The target is a YacL family protein from Pontibacterium: MEYEFSQDFTGPEARFSMGHEALGYWLTQEVGDRADKIASLFKALNDLTQGTAWDFVLDGFEYDLLLSRNDATVKAHSLNAGDEADLEEDMDFYDAESSARCGLEDFASLLKDWAEFVGYAG

The starting binder is a nanobody (VHH), numbered sequentially rather than by an antibody scheme: QVQLQESGGGLVQPGGSLTLSCAASGYTSGIYASGWFRQAPGKENEGVAAIRVYSGRITYADSVKGRFTISRDNAKDTVYLRMNSLKPEDTAIYYCASKVWGRRTGESYFYWGQGTQVTVSS

Predicted starting complex, target first:
Amino acid sequence: MEYEFSQDFTGPEARFSMGHEALGYWLTQEVGDRADKIASLFKALNDLTQGTAWDFVLDGFEYDLLLSRNDATVKAHSLNAGDEADLEEDMDFYDAESSARCGLEDFASLLKDWAEFVGYAG
Amino acid sequence: QVQLQESGGGLVQPGGSLTLSCAASGYTSGIYASGWFRQAPGKENEGVAAIRVYSGRITYADSVKGRFTISRDNAKDTVYLRMNSLKPEDTAIYYCASKVWGRRTGESYFYWGQGTQVTVSS
């Protein structure tokens, strides 16, 4: 999983290698530089690592995050059996890119890198 | 795939006010940021104000802080720029811009309106 961070006038943005684009959308759109979101994600990671939680779910506008002790998955709300066929014909849609998954340790490293990039104090 | 239509520009005296609006049509569900940029004669395009749709993050150029207010009506896919205490240096063509996420491509695109002239002179 490779990623690159940038900033423009509208704010920070994450771009990911092929196969992980949904993480870029989710991280850019639904986490951004919001300290409350970043803090809750770090807490969830700590709980999973310390064995006080088995999983964690964060509902988003367009994507859900699902953490287990082994991996992290970002999944589009429209990604149910058959739901992707209901998208408008003019919409950009990439079935393989409606979700993204990585190991929990890779996700933890990503979050640390993102937090540093956006200036998270905590 | 996204079309942006600005309105509300015109001639105003120093110290006056204007409100610009920008209505988006087409693939509006992928819009994740909206904003205003301006270009004065002989100068480069510069960011004025931007808003992220889901996080609500707002950015202003230092030259307009405290005088301009950006807001967005998500139900109407319309972004507004309320400009108060206008100065001659605010004279420019103001462009509406949107950043759009192509879920099929995993890429981010800027879309621009045609621009609206704001002239501040006595």

The site mixes acidic side chains with exposed backbone and aromatic rings. A target loop presents Phe9 and Thr10 to a surface formed by binder Ala33, Phe37, Ala50 and Thr59. In the binder's CDR2 loop, Arg52 hydrogen-bonds to the target backbone from Thr10 to Pro12. In CDR3, Lys99 pairs with target Asp8 and Glu13, while Trp101 rests on a target helix at Gly24 and Tyr25.

All structures and binding effects described here are computed predictions, not laboratory measurements. Each candidate adds several binder mutations to the baseline, the best design so far, so the role of any single mutation can only be inferred.

The first candidate is Y27L/K99R/G102Y. Binder Tyr27 and Gly102 have no stable contacts, while Lys99 touches target Thr10 alongside its salt bridges. The candidate ranks far worse. Arg99 keeps the bridges but loses target Thr10, and binder Tyr32 loses its hydrogen bond to target Glu13. Charge is preserved, so added bulk at 99 or 102 may be the problem.

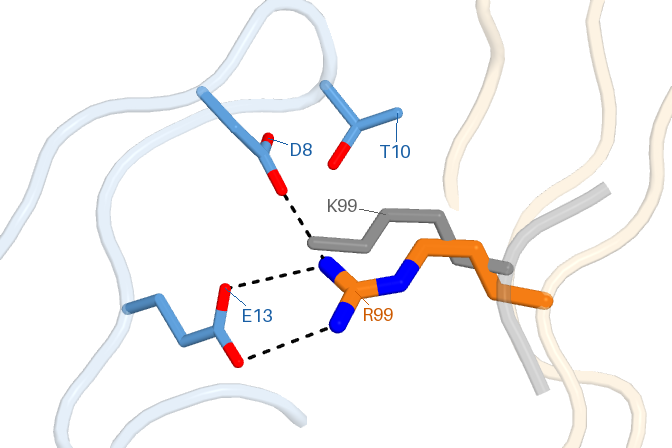
K99R near target Asp8, Thr10 and Glu13, with the old side chain gray, the new one orange and target residues blue. In every panel, a dashed line is a polar contact in that particular model; the description keeps to bonds found in a majority of the models.

In Y27T/T59K/R104S, the contacts at stake are Thr59's packing and backbone hydrogen bond with target Phe9, and Arg104's packing against target Asp92 and Phe93. The mutations are predicted to weaken binding. Lys59 keeps the packing without the hydrogen bond, and neither Thr27 nor Ser104 engages the target. Which loss matters is unclear.

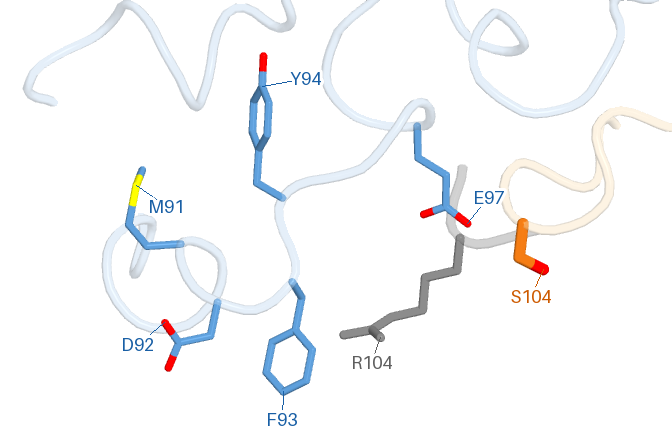
R104S beside target Asp92 and Phe93.

Y54R/S108Y/F110L replaces Tyr54, which lies against target Gln29, Phe61 and Glu62, and two residues that only graze the target. The candidate ranks about the same, and the baseline stays. Arg54 forms a salt bridge with target Glu62, and Tyr108 hydrogen-bonds to target Ala14, Gly24 and Thr28. Lost packing around target Thr10 may offset these gains.

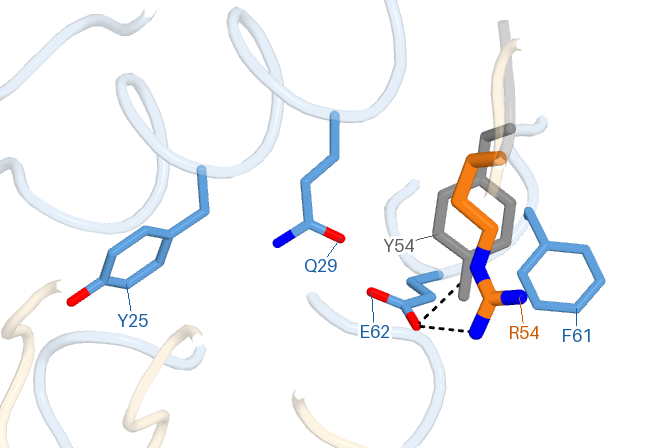
Y54R among target Gln29, Phe61 and Glu62.

Next comes S29G/R57G/S108A. The serines make little or no contact, whereas Arg57 pairs with target Asp33 and lies along the target's Thr10 loop. This design is predicted to bind worse. Gly57 retains none of those contacts, and binder Ala33, Arg52 and Thr59 also lose interactions with the loop, suggesting that the arginine helps seat it.

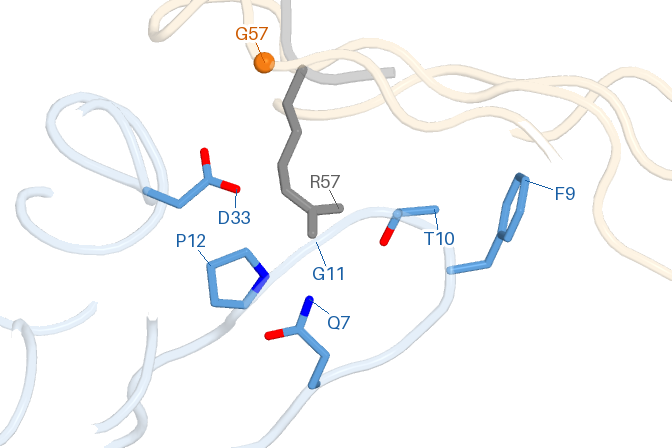
R57G near target Thr10, Gly11, Pro12 and Asp33.

Y27E/Y32K/R103Y alters the noncontacting Tyr27, along with Tyr32, which meets target Glu13 and Gln29, and Arg103, which pairs with target Glu62. It ranks lower. Lys32 takes over the salt bridge but gives up the hydrogen bond to target Glu13, while Tyr103 leans on target Glu97. The new contacts apparently do not repay the old ones.

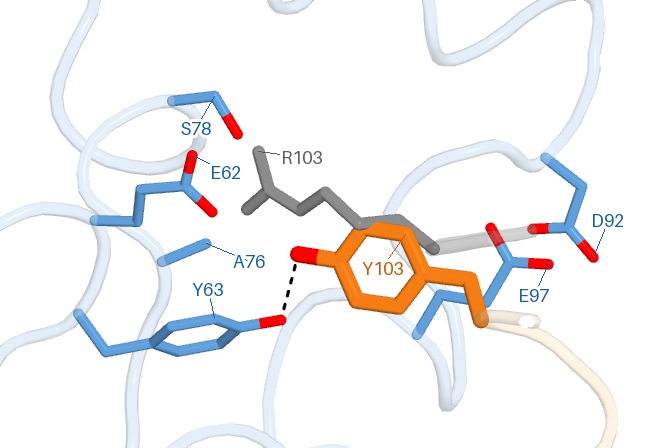
R103Y with target Glu62, Tyr63 and Glu97.

S29P/A33V/R103S also replaces Arg103, together with the noncontacting Ser29 and with Ala33, which sits against target Thr10. It is predicted to destabilize the complex greatly. Ser103 merely brushes the target. Val33 still meets target Thr10, but binder Arg52 and Arg57 lose hydrogen bonds there. Valine may crowd that spot, and proline may constrain CDR1.

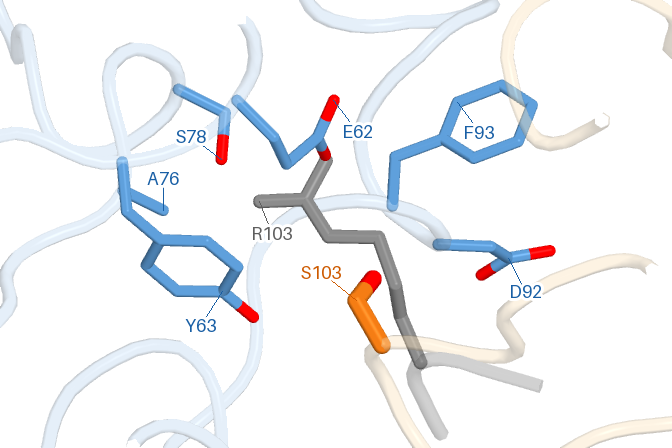
R103S with target Glu62, Asp92 and Phe93.

Y27P/Y54W/R103G changes position 27 and the binder's partners for target Glu62, Tyr54 and Arg103. The result ranks worse. Trp54 covers the same target residues as tyrosine without the hydrogen bond, and Gly103 hardly reaches the target. A plausible reading is that polar contacts are surrendered with too little new packing in return.

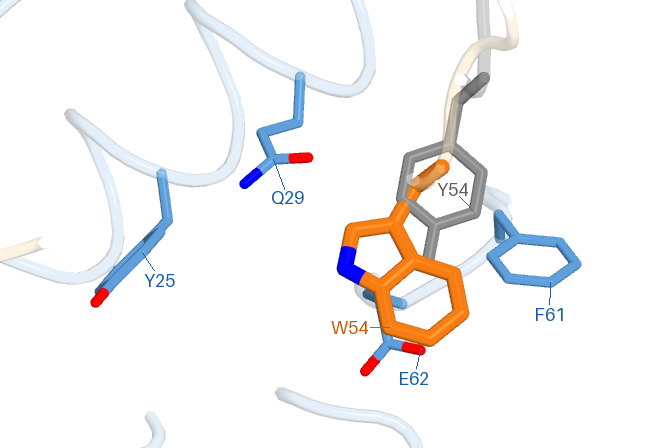
Y54W against target Gln29, Phe61 and Glu62.

Y54L/R103W/R104L replaces the same partners of target Glu62, plus Arg104, which rests on target Asp92 and Phe93. It is predicted to bind better and becomes the baseline. Trp103 spreads across target Glu21, Ala22, Tyr25, Ala96 and Glu97, while binder Trp101 gains target Glu13, Arg15 and Thr28. Leu54 preserves the tyrosine's packing, and Leu104 stays on target Phe93. The broad indole ring at 103 probably buries enough surface to outweigh the lost salt bridge, though the leucines may contribute.

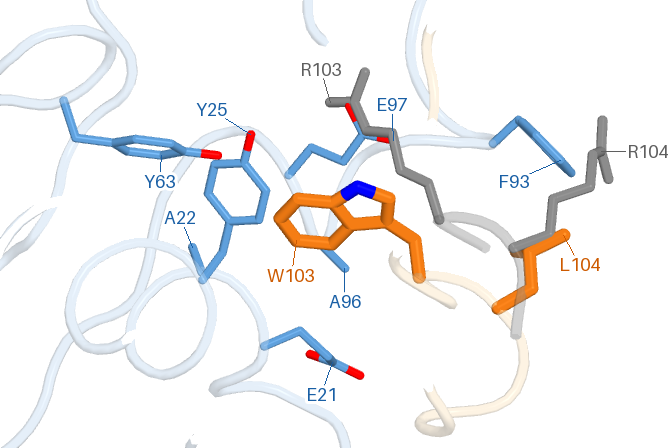
R103W/R104L near target Glu21, Tyr25, Phe93 and Glu97, with the old binder laid onto the new pose.

On this baseline, S55A/E107D/S108V changes two lightly contacting residues and Ser108, which now hydrogen-bonds to target Glu13 and Arg15. The candidate ranks lower. Valine has no hydroxyl to sustain those bonds, a likely cost, and binder Phe110 loses its packing against target Asp8 and Thr10. Ala55 and Asp107 remain marginal.

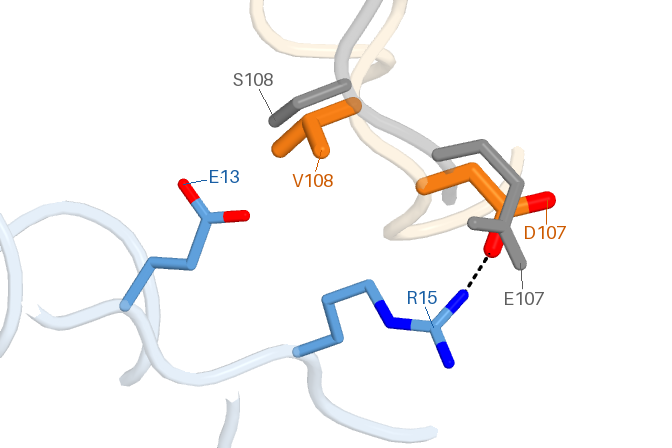
S108V/E107D beside target Glu13 and Arg15.

T59M/W103N/L104Q exchanges Trp103, with its broad footprint, and the residues resting on target Phe9 and Phe93. It is predicted to weaken binding. Met59 and Gln104 extend their contacts, but Asn103 leaves the tryptophan's patch, and the backbone of binder Gly102 loses a hydrogen bond to target Arg15. A small polar side chain seems a poor substitute for the indole.

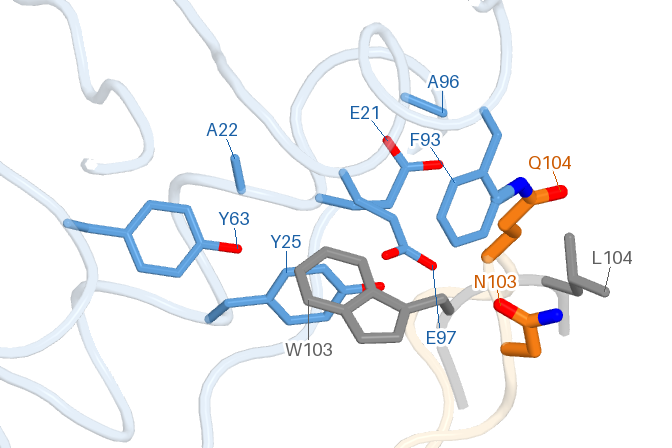
W103N/L104Q with target Glu21, Tyr25, Phe93 and Glu97.

R52K/G102L/L104I acts on Arg52, now bonded to the target backbone at Thr10, Gly11, Pro12 and Thr28, as well as Gly102 at target Arg15 and Leu104 at target Phe93. It ranks worse. Lys52 only skims the target, and Leu102 and Ile104 make no lasting contact. Lysine keeps the charge but probably cannot reproduce the spread of hydrogen bonds from arginine's flat guanidinium group.

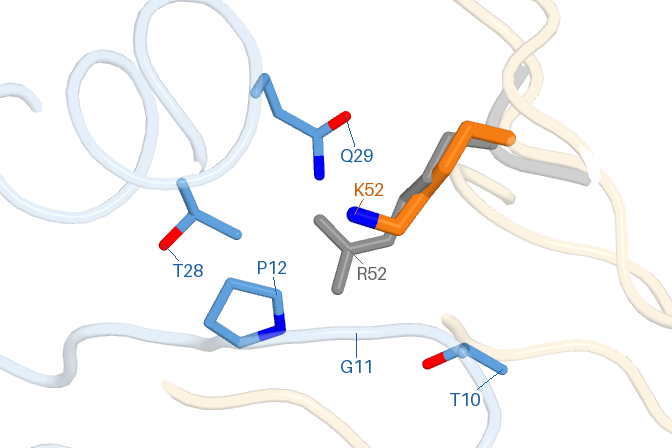
R52K near target Thr10, Gly11, Pro12 and Thr28.

Y32R/R57Y/F110I spans all three CDRs: Tyr32 bonds to target Glu13, Arg57 to target Thr10 and Asp33, and Phe110 lies on target Asp8 and Thr10. The design is predicted to bind far worse. No reliable pose emerges, so new contacts cannot explain the drop.

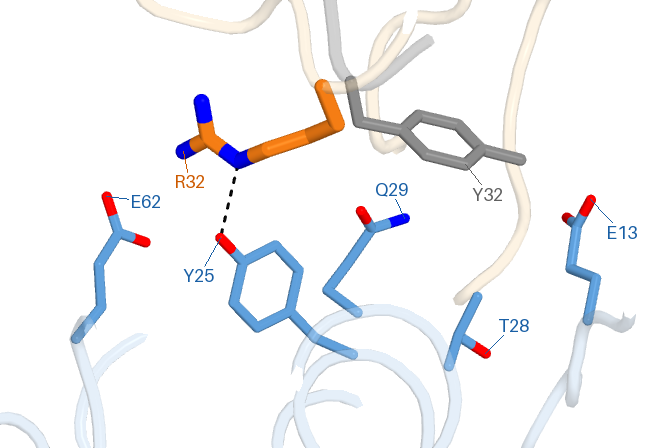
Y32R with target Glu13, Thr28 and Gln29.

In T59V/L104F/G106R, the outgoing Thr59 and Leu104 touch target Phe9 and Phe93, and the Gly106 backbone bonds to target Arg15. The mutations are predicted to strengthen binding and are carried forward as the new baseline. Arg106 lies along target Met18 and forms a salt bridge with target Glu21, while the backbone of binder Glu107 picks up target Arg15. Val59 stays on target Phe9, and Phe104 has no persistent contact. Arginine's reach to an acidic partner is the likeliest source of the gain.

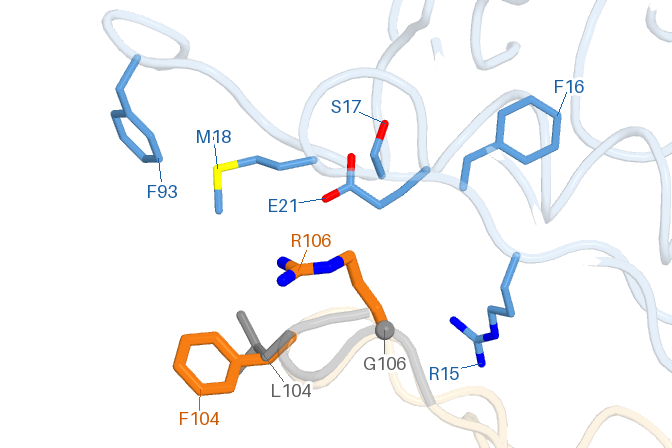
G106R/L104F near target Arg15, Met18, Glu21 and Phe93.

Y32R/R52F/E107Y replaces Tyr32 at target Glu13 and Gln29, Arg52 with its bonds to the target backbone, and Glu107 at target Arg15. It ranks far lower, and its placement is too uncertain to read contacts from. A phenylalanine side chain cannot donate arginine's hydrogen bonds, although Y32R, shared with the earlier candidate that lacks a reliable pose, is also suspect.

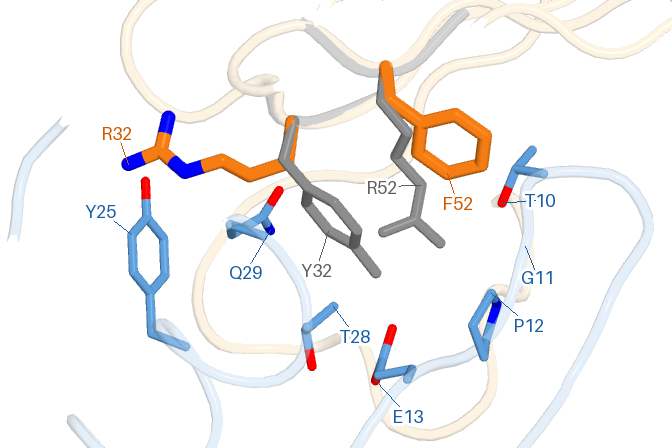
R52F/Y32R near target Thr10, Pro12, Glu13 and Thr28, with the variant laid onto the baseline's pose.

With S55Y/R57N/W103E, the residues replaced are the marginal Ser55, Arg57 at target Asp33, and Trp103 on the patch around target Tyr25. The combination is predicted to destabilize the complex. Tyr55 gains contacts with target Glu30, Arg34 and Phe61, but Asn57 loses the salt bridge and Glu103 scarcely touches anything. Glutamate probably suits a patch bordered by target Glu21 and Glu97 poorly.

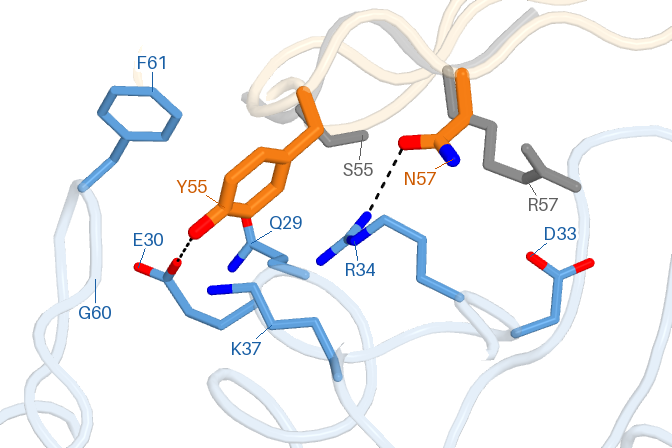
S55Y/R57N beside target Glu30, Asp33, Arg34 and Phe61.

R52Q/W101H/R106K changes the backbone-binding Arg52, Trp101 between the target's Glu13 strand and Tyr25 helix, and Arg106 at target Met18 and Glu21. It ranks far worse. Gln52 bonds only to target Thr10, His101 keeps only target Tyr25, and Lys106 forms no salt bridge. Each replacement is smaller, and each may fall short of its partners.

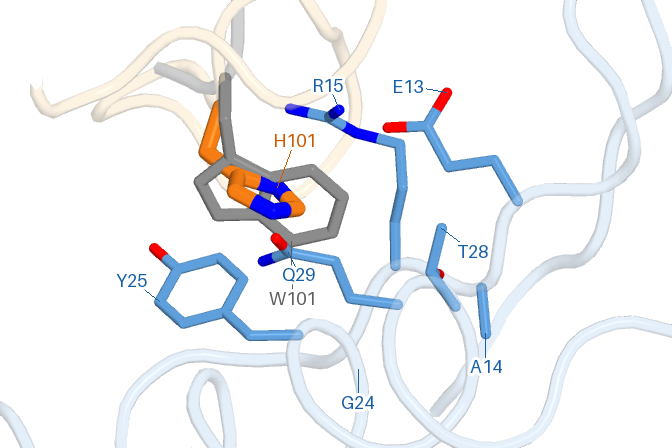
W101H among target Glu13, Arg15, Gly24, Tyr25 and Thr28.

R52K/L54V/R106F revisits those two arginines and shortens Leu54, which rests on target Glu30, Phe61 and Glu62. It is predicted to weaken binding sharply. Lys52 again misses the backbone hydrogen bonds, Val54 loses target Glu30, and Phe106 only grazes target Arg15 and Met18. Losing the polar contacts of both arginines likely explains much of the decline.

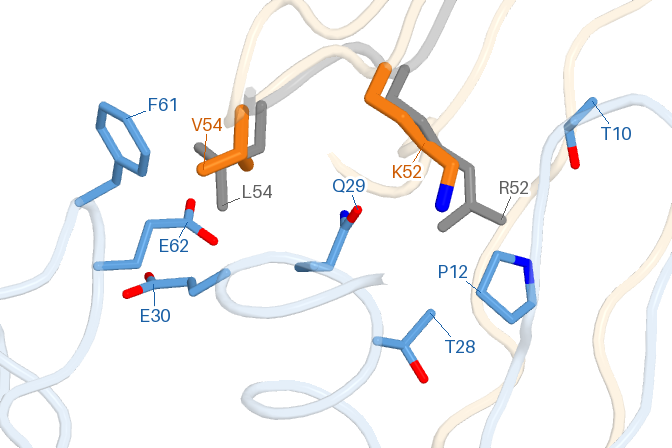
R52K/L54V with target Thr10, Thr28, Glu30, Phe61 and Glu62.

The best design overall carries Y54L/T59V/R103W/R104F/G106R and ranks far better than the start, with a confidently predicted interface. Its sequence is: QVQLQESGGGLVQPGGSLTLSCAASGYTSGIYASGWFRQAPGKENEGVAAIRVLSGRIVYADSVKGRFTISRDNAKDTVYLRMNSLKPEDTAIYYCASKVWGWFTRESYFYWGQGTQVTVSS

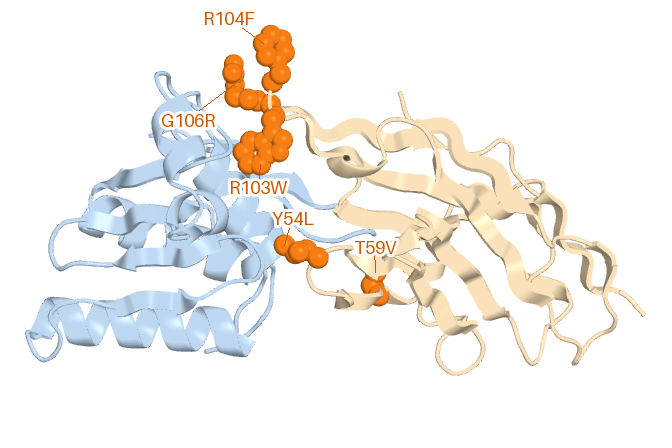
The final complex, with the target pale blue, the binder pale orange and side chains that differ from the start as orange spheres.

Against this target, the predictions favor broad aromatic packing from CDR3, flanked by well-placed positive charges. Binder Trp101 and Trp103 cover the surface around the target's Tyr25 helix. Binder Arg52 supplies hydrogen bonds to exposed backbone, while Arg57, Lys99 and Arg106 meet the target's acids at Asp33, at Asp8 and Glu13, and at Glu21, respectively.

In support, the favored binder keeps Tyr32 and Ser108 as hydrogen-bond partners for target Glu13, and offers the Gly102 and Glu107 backbones to target Arg15. Nonpolar binder residues at 33, 37, 50, 59 and 110 cradle target Phe9 and Thr10, and leucine suffices at 54. Phe104 makes no stable contact, so its presence says little about what the target prefers.

The predictions argue against replacing binder Arg52, even with lysine, shrinking either interface tryptophan, putting an acid at 103, or removing the charge at 57. Added bulk at 33, 99 or 102 also appears only in lower-ranked candidates. Since these mutations come in groups, the safest lesson is to preserve the hydrogen bonds to the target backbone while extending CDR3's contacts around them.